Designing a minibinder against a Sulfolobales ZPR1-type protein

An isoleucine on an exposed strand lies amid leucine, valine and aromatic neighbours on this target, a zinc finger ZPR1-type domain-containing protein from Sulfolobales. Charged side chains surround this patch. The starting design is a 63-residue minibinder that meets it with two helices.

Target: MGKLELIYEETLECPICHNKTLLVTDYIYDSGITGKLLLSSSSCSTCGYKVASESPVEVNEEKIIEIKVNNEDDLGTLVYRSGFAMIRIPELGLEDFPGGSSPGEITTIEGILERLIENLKDFGDVSKLEQAMRGDIKFTIIIEDPYGLSFAIKKNITQS

Starting design: SIENMSQDELIDYLFREFMSIRRMIRRAEREGPKSPLSPAEIARLEGISTPIFFLLVELIEQQ

Predicted starting complex, target first:
């Protein structure tokens, strides 16, 4: 049972433009599965500076998440990827490494593919990623998180 | 209104709202200075989408 609690919200001075327009919000997220996370977001309404981060309040064992994407509906799987996690897509030969400039993300599998397309389109052939976006190929998202903070959850498919 | 929705309907509603917000943010990132969205509007959208995501996770896990 997960709970999201807003614990801090304030408008502060932006470190880039120095206007007092940086909105900072902090949440504690307690999923019961991953332990508690401190989720922080900062966005400046004047200059567009933004950063999002997460920090474990608790550290868990390494976790490997395997998400099979067999159809278009699976693209809507919700993903929290911590900033420590690596993403692999073996069928496409892709690895998305964690790093200092790659903060964690809240997204879907579709969103992960869109980000990879945007990041790679100027450096190589993204046609297989585009096929994956359309549901034309089956693939696997593997998330390897050394601190067990990442998770994924498939939205139930209603038949209505 | 949200108060009249079943849990499955609420999940579908929030999912569509989350996806719509994420698509707006991503489009603004692609367009850069040419985006019709101001930095303030983008910051507000980020602040809205985060709690929607975690609410969705909680609702889906309860099923």
């Amino acid at each position: 049972m997960g709970k999201l609690e807003l614990i801090y919200e304030e408008t502060l001075e932006c470190p880039i433009c120095h206007n007092k327009t940086l909105l900072v919000t902090d949440y504690i997220y307690d999923s019961g599965i991953t332990g508690k996370l401190l989720l922080s977001s900062s966005s400046c309404s004047t200059c567009g500076y933004k950063v999002a981060s997460e920090s474990p309040v608790e550290v868990n064992e390494e976790k490997i998440i395997e998400i099979k994407v067999n159809n278009e509906d699976d693209l809507g799987t919700l993903v929290y990827r911590s900033g420590f996690a690596m993403i692999r897509i073996p069928e496409l030969g892709l690895e998305d490494f964690p790093g200092g400039s790659s903060p964690g993300e809240i997204t879907t599998i579709e969103g992960i593919l869109e980000r990879l397309i945007e990041n790679l389109k100027d450096f190589g052939d993204v046609s297989k990623l585009e096929q994956a976006m359309r549901g034309d190929i089956k693939f696997t998202i593997i998330i390897e998180d050394p601190y067990g903070l990442s998770f994924a959850i498939k939205k139930n498919i209603t038949q209505s | 209104s949200i108060e009249n929705m079943s849990q499955d309907e609420l999940i579908d509603y929030l999912f569509r709202e989350f996806m719509s917000i994420r698509r707006m943010i991503r489009r603004a990132e692609r367009e850069g200075p040419k985006s019709p969205l101001s930095p303030a509007e983008i910051a507000r959208l980020e602040g809205i989408s985060t709690p929607i995501f975690f609410l969705l996770v909680e609702l889906i896990e309860q099923q």

All structures here, and all verdicts on whether binding rises, falls or holds, come from computation rather than measurement. Edits are always to the binder, and each candidate is built from and compared with the incumbent, the best design so far.

Does the candidate with V57M and E61L gain or lose affinity? It loses predicted affinity. On the binder's second helix, V57 touches target F151, and the longer methionine also reaches Y29 and I153. L61 keeps the glutamate's contact with target I153 and adds I33. Binder R26 loses a hydrogen bond to the backbone of target G111, but the otherwise richer contacts do not explain the decline. The starting design stays.

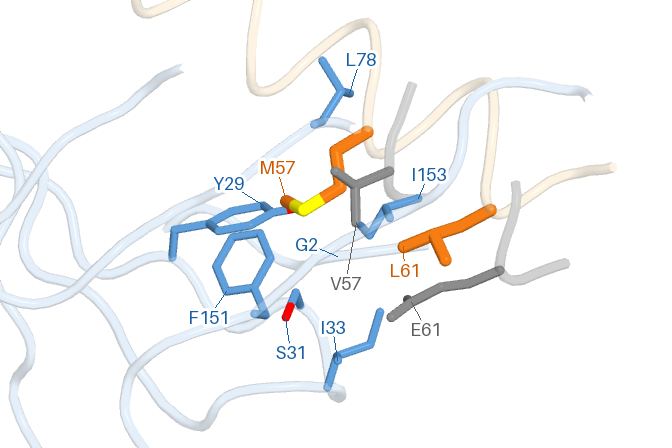
V57M and E61L near target Y29, I33, F151 and I153, with old side chains gray, new ones orange and target residues blue. Each close-up shows one of several predicted models, with close polar atoms joined by dashes; the discussion ignores those that don't recur across predictions.

Are F15I, G47E and E61L likely to hurt the interaction? No, they are predicted to help, and this candidate becomes the incumbent. On the first helix, I15 keeps only target K155, giving up the phenylalanine's contacts with G76, L78 and T108, while binder F18 picks up T108. Position 47 has no steady contact before or after. L61 again meets target I33 and I153, a plausible setting for leucine, though no edit can take sole credit.

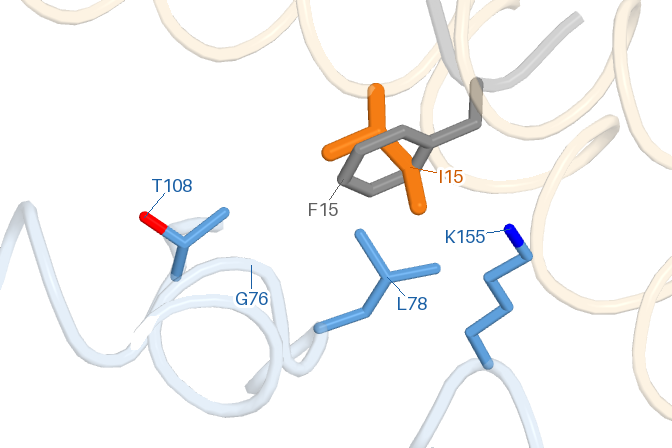
F15I with target G76, L78, T108 and K155.

Are R23Q, A40R and L56F predicted to strengthen or weaken binding? They are predicted to weaken it, and are dropped. Neutral Q23 loses the arginine's salt bridge to target E110, while position 40 has no steady partner either way. The binder takes a different pose, with position 56 moving from target L78 to Y29 and L39. Either the lost charge or the added bulk could drive that shift.

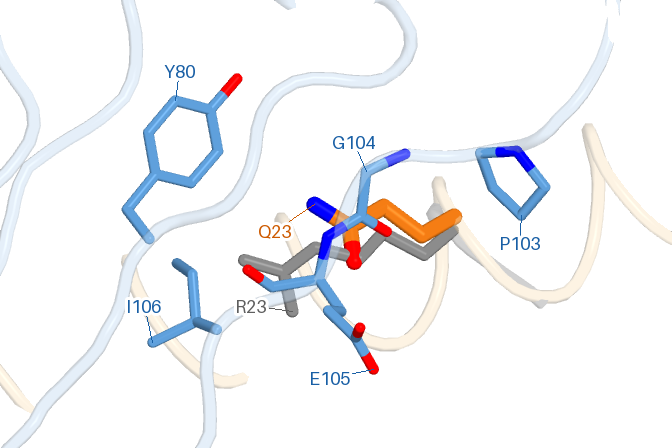
R23Q near target Y80, P103 and I106, with the old binder laid onto the new pose.

Would a candidate with F18Q and E58V outcompete the incumbent? No, it is predicted to lose badly, with no reliable pose. In the incumbent, F18 rests on target L78, I106, T107 and T108, and E58 hydrogen-bonds to Y29 and the backbone of G2. Glutamine probably covers the hydrophobic patch poorly, and valine cannot make those side-chain bonds.

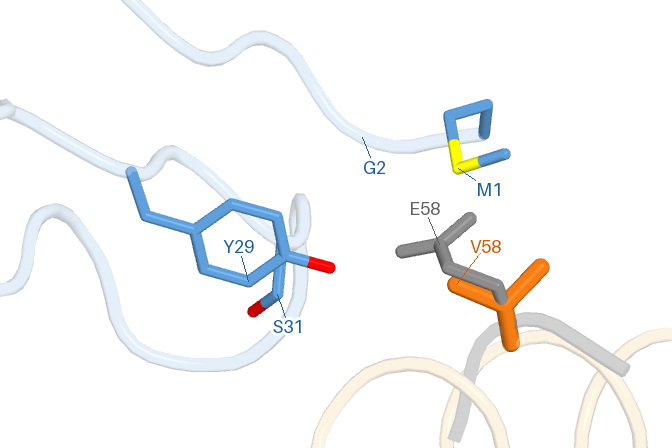
E58V overlaid on the earlier pose, near target M1, G2 and Y29.

Are E47I and L56F bad news for binding? Yes, predicted binding suffers greatly, and the model cannot place the binder with confidence. E47 has no steady contact to lose, whereas L56 sits against target L78. A ring at 56 may crowd that spot, but both candidates carrying it have other edits too.

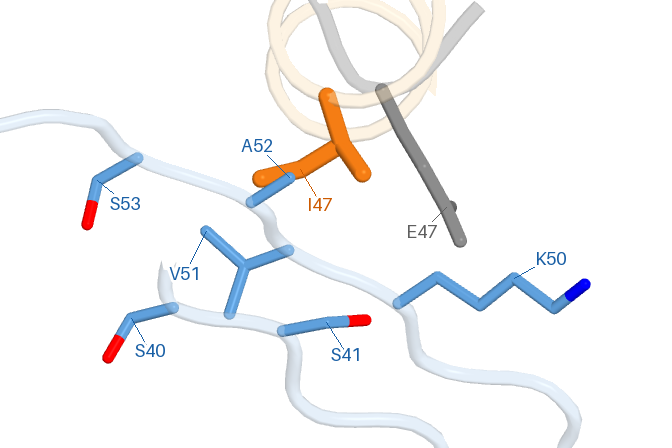
E47I overlaid on the earlier pose, near target K50, A52 and S53.

Do R22M and T50I raise or lower affinity? They raise predicted affinity, and both are carried forward. Position 22 only grazes target I106, as arginine or methionine. T50 also just brushes I106, but isoleucine packs against it. Exchanging a hydroxyl for more hydrocarbon plausibly suits this nonpolar partner, although the two edits are not separated.

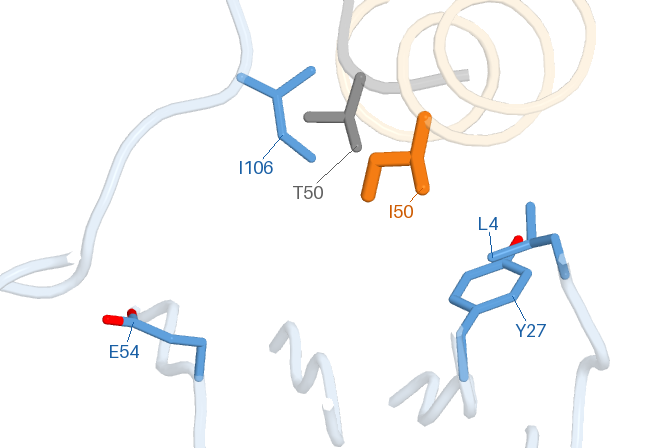
T50I with target L4, Y27, E54 and I106.

Could A40E and E58V harm the interaction? Yes, they are expected to harm it severely, leaving no dependable pose. In this incumbent, A40 touches target S45 and E58 only skims K3. Such light contacts do not explain the collapse, though E58V now appears in two heavy losses.

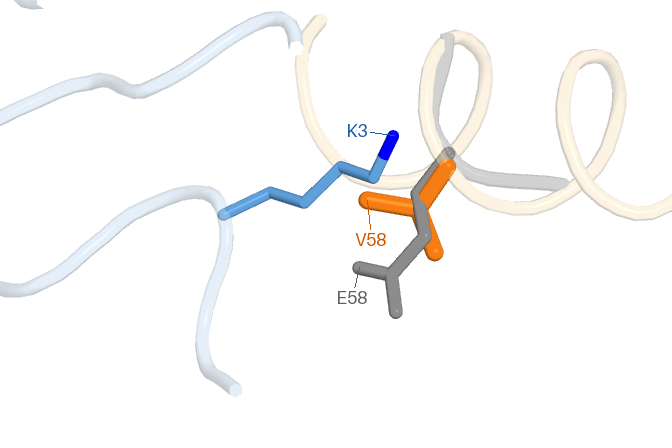
E58V overlaid on the earlier pose, beside target K3.

Is binding predicted to be stronger or weaker with R26Y, F53W and I60V? Much weaker, and the pose becomes uncertain. R26 forms salt bridges with target E110 and E114, which tyrosine cannot replace. F53 nestles among target L78, V79, Y80, I106 and F151, where tryptophan may be too large. Valine also shortens the side chain that lies against target I153, K154 and K155.

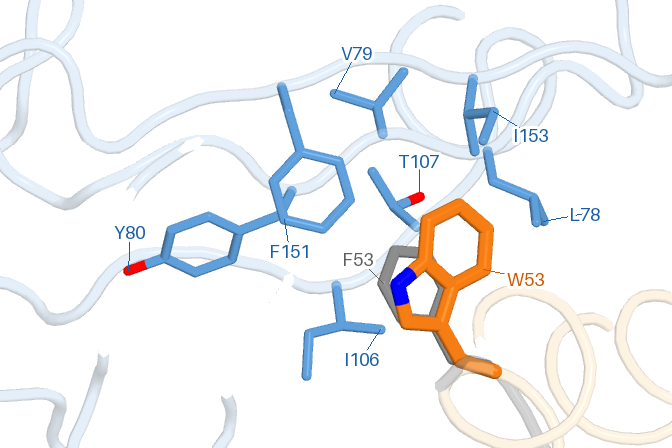
F53W overlaid on the earlier pose, among target L78, Y80, I106 and F151.

Would I15S, E29S, F54L and L56F together beat the incumbent? No, the prediction puts them far behind, without a settled pose. I15 touches the target only lightly, but E29 pairs with target K50 and F54 covers L4, Y29, L39 and I106. This candidate removes that charge and that ring, and again enlarges position 56 beside target L78, so the blame cannot be assigned.

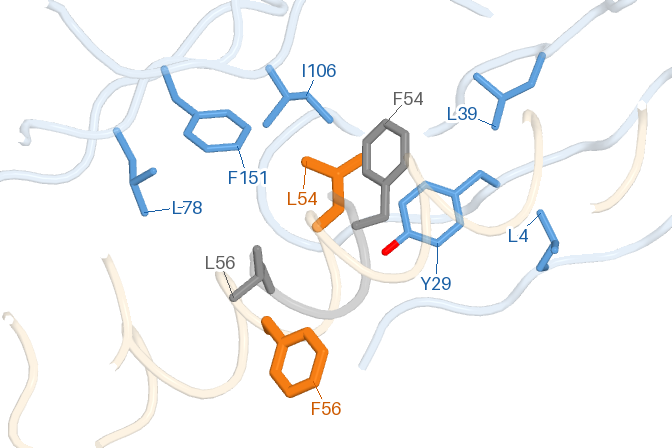
F54L and L56F with target L4, Y29, L39, L78 and I106.

Do E46D and V57W spell trouble for binding? Yes, predicted binding falls sharply, and no credible pose emerges. E46 makes a salt bridge with target K50, which the shorter aspartate may struggle to reach. V57 fits against target F151 and I153. Since methionine here also belongs to a losing candidate, room may be limited.

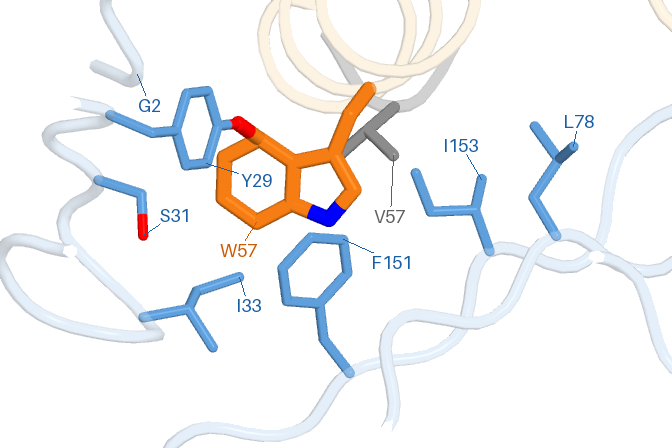
V57W with target Y29, L78, F151 and I153.

Is affinity gained or lost with E29R and F53R? A great deal of predicted affinity is lost, along with any clear pose. E29R turns the partner of target K50 into a like charge. F53R puts a charge into the largely nonpolar pocket around target L78, I106 and F151, where burying it is probably costly.

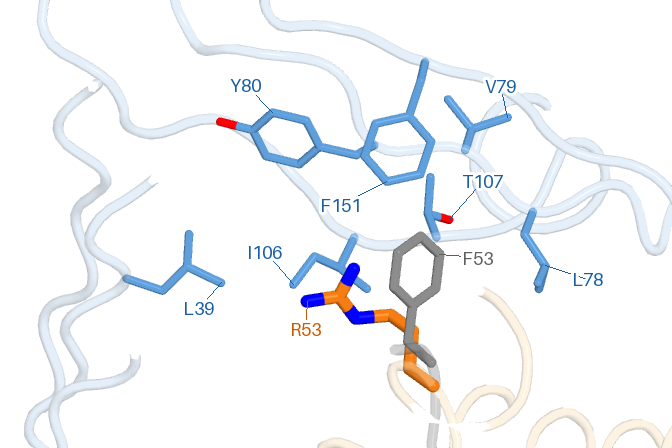
F53R overlaid on the earlier pose, among target L78, Y80, I106 and F151.

Might M19I and F53Y hurt the interaction? Yes, the predicted damage is large, and the binder's placement is unresolved. M19 lies against target G76 and E110, which a shorter, branched isoleucine may fit less well. Tyrosine adds only a hydroxyl to F53, but the pocket may offer it neither space nor a partner. All three replacements of F53 fare badly, though each comes with other edits.

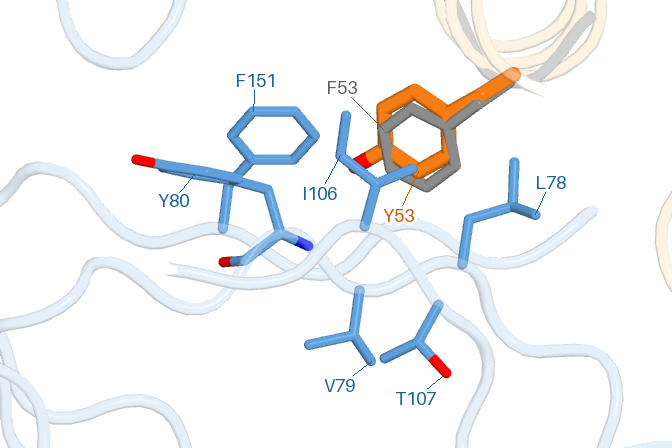
F53Y overlaid on the earlier pose, among target L78, V79, Y80 and F151.

Should I50N and F54M strengthen or weaken binding? They are predicted to weaken it greatly, with no trustworthy pose. Asparagine puts a polar amide where I50 packs against target I106. Methionine, like leucine earlier, removes the F54 ring from target L4, Y29, L39 and I106. Both plausibly thin the hydrophobic core of the interface.

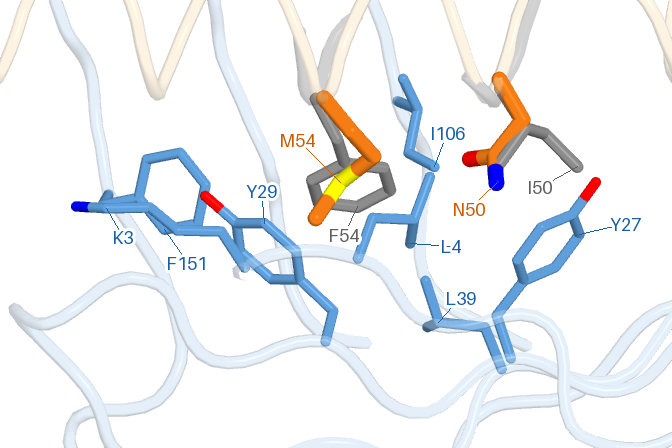
I50N and F54M overlaid on the earlier pose, near target L4, Y29, L39 and I106.

Would R30Q with E58F outcompete the incumbent? No, this candidate is expected to lose. Q30 keeps the arginine's contact with target E118 and adds a hydrogen bond, but lacks its complementary charge. F58 finds no steady partner where glutamate skims target K3. Binder R26 also loses its salt bridge to target E110, which may contribute.

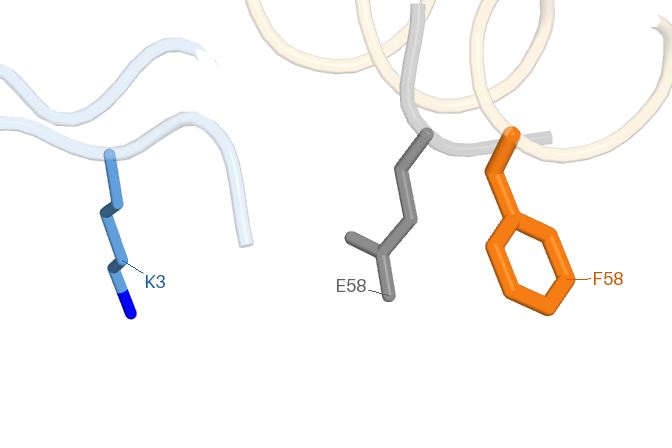
E58F beside target K3.

Are I11M and V57D bad news? Yes, modelled binding suffers heavily, and the pose is no longer well defined. I11 rests against target K155, and methionine at least keeps that position nonpolar. Aspartate is the likelier culprit, since it sets a charge where V57 meets the hydrophobic target residues F151 and I153.

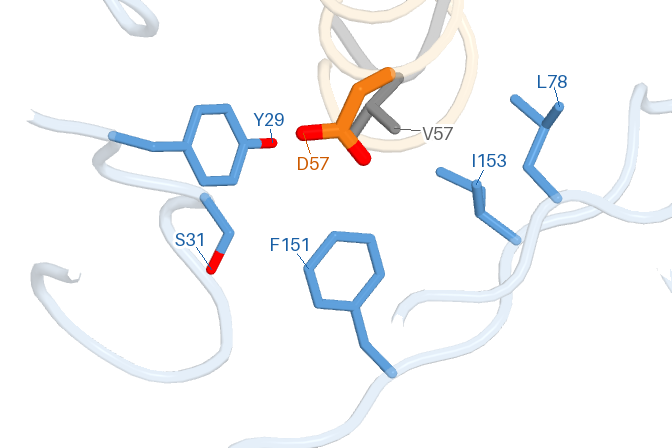
V57D overlaid on the earlier pose, near target L78, F151 and I153.

Does the candidate with P39A and F54W gain or lose affinity? It gains predicted affinity and becomes the incumbent. A39 gives up the proline's contact with target C47. W54 keeps target Y29 and trades L4, L39 and I106 for T34, L37 and F151, while binder Q63 gains a contact with target N156. Set beside the leucine and methionine candidates, this suggests that a broad ring suits position 54, though P39A may share the credit.

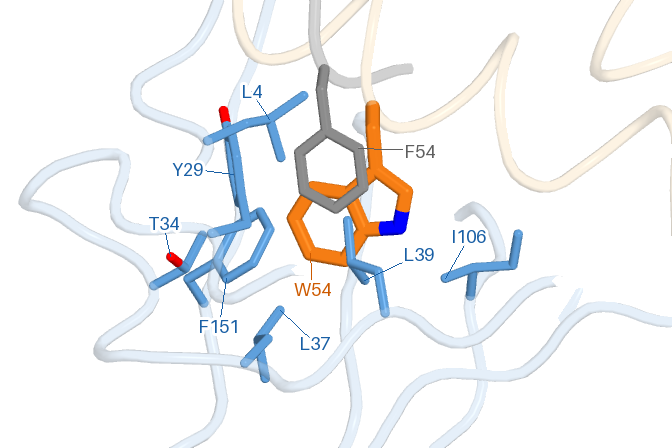
F54W with target Y29, T34, L37 and F151.

Are I11L and E58L likely to hurt? Yes, they are predicted to hurt a lot. L11 touches target K155 just as isoleucine does. In this incumbent, E58 hydrogen-bonds to target Y29 and the G2 backbone, both of which leucine merely brushes. Binder D8 also loses a salt bridge to target K155, and binder R26 its packing against G111 and E114. Every nonpolar replacement of E58 is part of a loss, suggesting that this edge prefers a polar group.

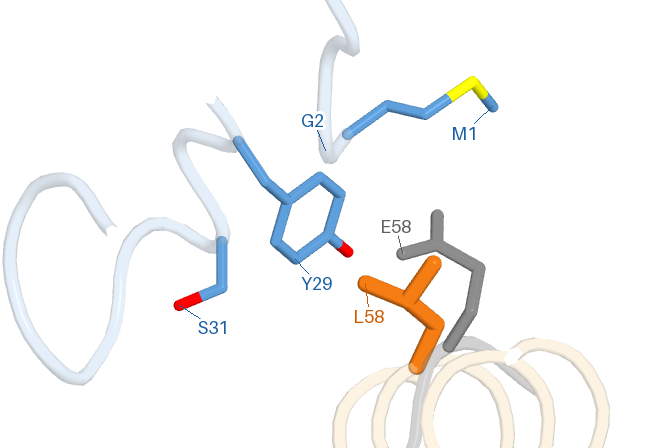
E58L with target M1, G2, Y29 and S31.

Are R44E and L56A predicted to strengthen or weaken binding? They are predicted to strengthen it, and both are kept. Position 44 has no steady contact with either charge, and A56 largely withdraws from target L78. Binder I15 now reaches L78 as F18 leaves it, binder R30 gains a salt bridge with target E118, and binder D8 packs against target K155. A small residue at 56 may let the helices settle better, which would fit the losses involving L56F.

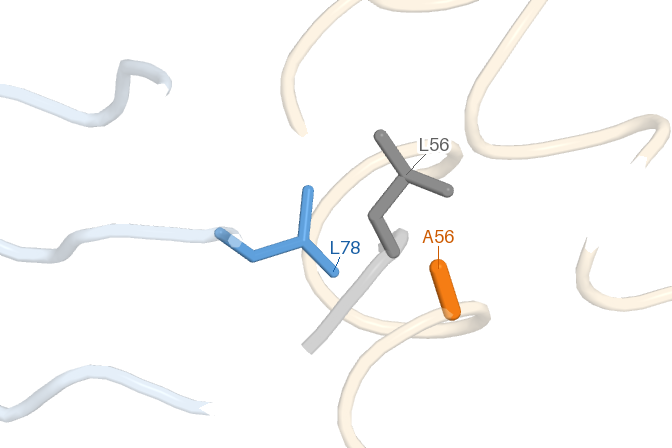
L56A beside target L78.

Would S6T, Q7E, R16K and E29K outcompete the incumbent? Yes, they are predicted to, and they are carried forward. None of these positions, on or just before the first helix, has a steady contact before or after, as E29 no longer pairs with target K50 in the incumbent. Binder E47 now forms that salt bridge, and binder W54 gains packing against target T34, while V57 loses target I153. Any benefit appears indirect.

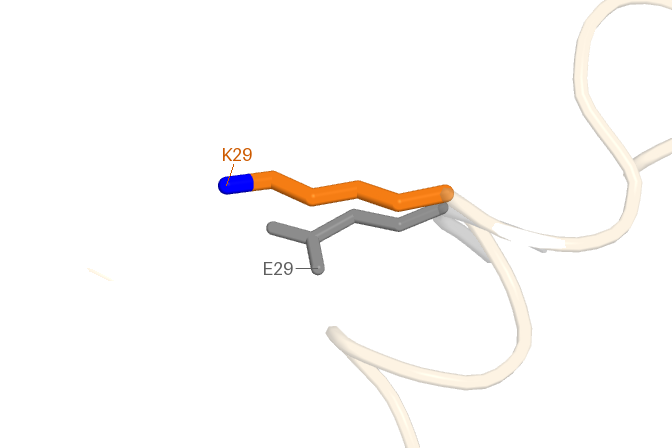
E29K, with no target residue close enough to be drawn.

This last candidate is the best overall, with a confidently modelled interface and far better predicted binding than the start.

Final design: SIENMTEDELIDYLIKEFMSIMRMIRRAKREGPKSPLSAAEIAELEEISIPIFWLAVELILQQ

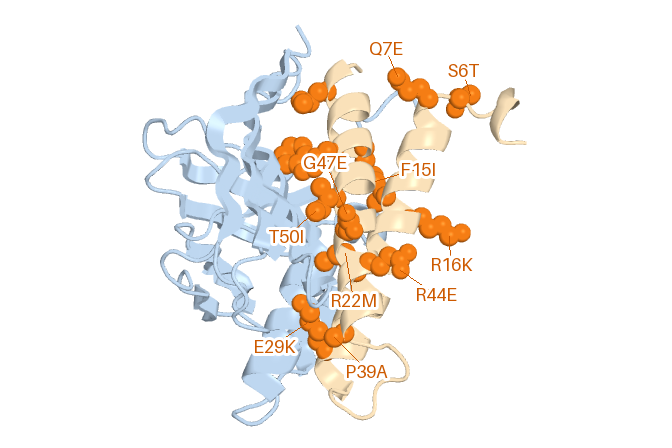
The final complex, with the target pale blue, the binder pale orange and side chains that differ from the start as orange spheres.

The predictions favor a hydrophobic centre covering target L78, I106 and F151, although no edit is tested alone. On the binder, they favor phenylalanine at 18 and 53, isoleucine at 50, a broad aromatic such as tryptophan at 54, a compact nonpolar residue at 57 and a small one at 56. I60 and L61 extend that surface over target I153.

Around the centre, they favor complementary charges: binder D8 and D12 for target K155, binder R23, R26 and R30 for target E110, E114 and E118, and a glutamate within reach of target K50. They disfavor polar or charged side chains at binder positions 18, 50, 53 and 57, added bulk at 53, 56 and 57, loss of the ring at 54, and nonpolar replacements for E58.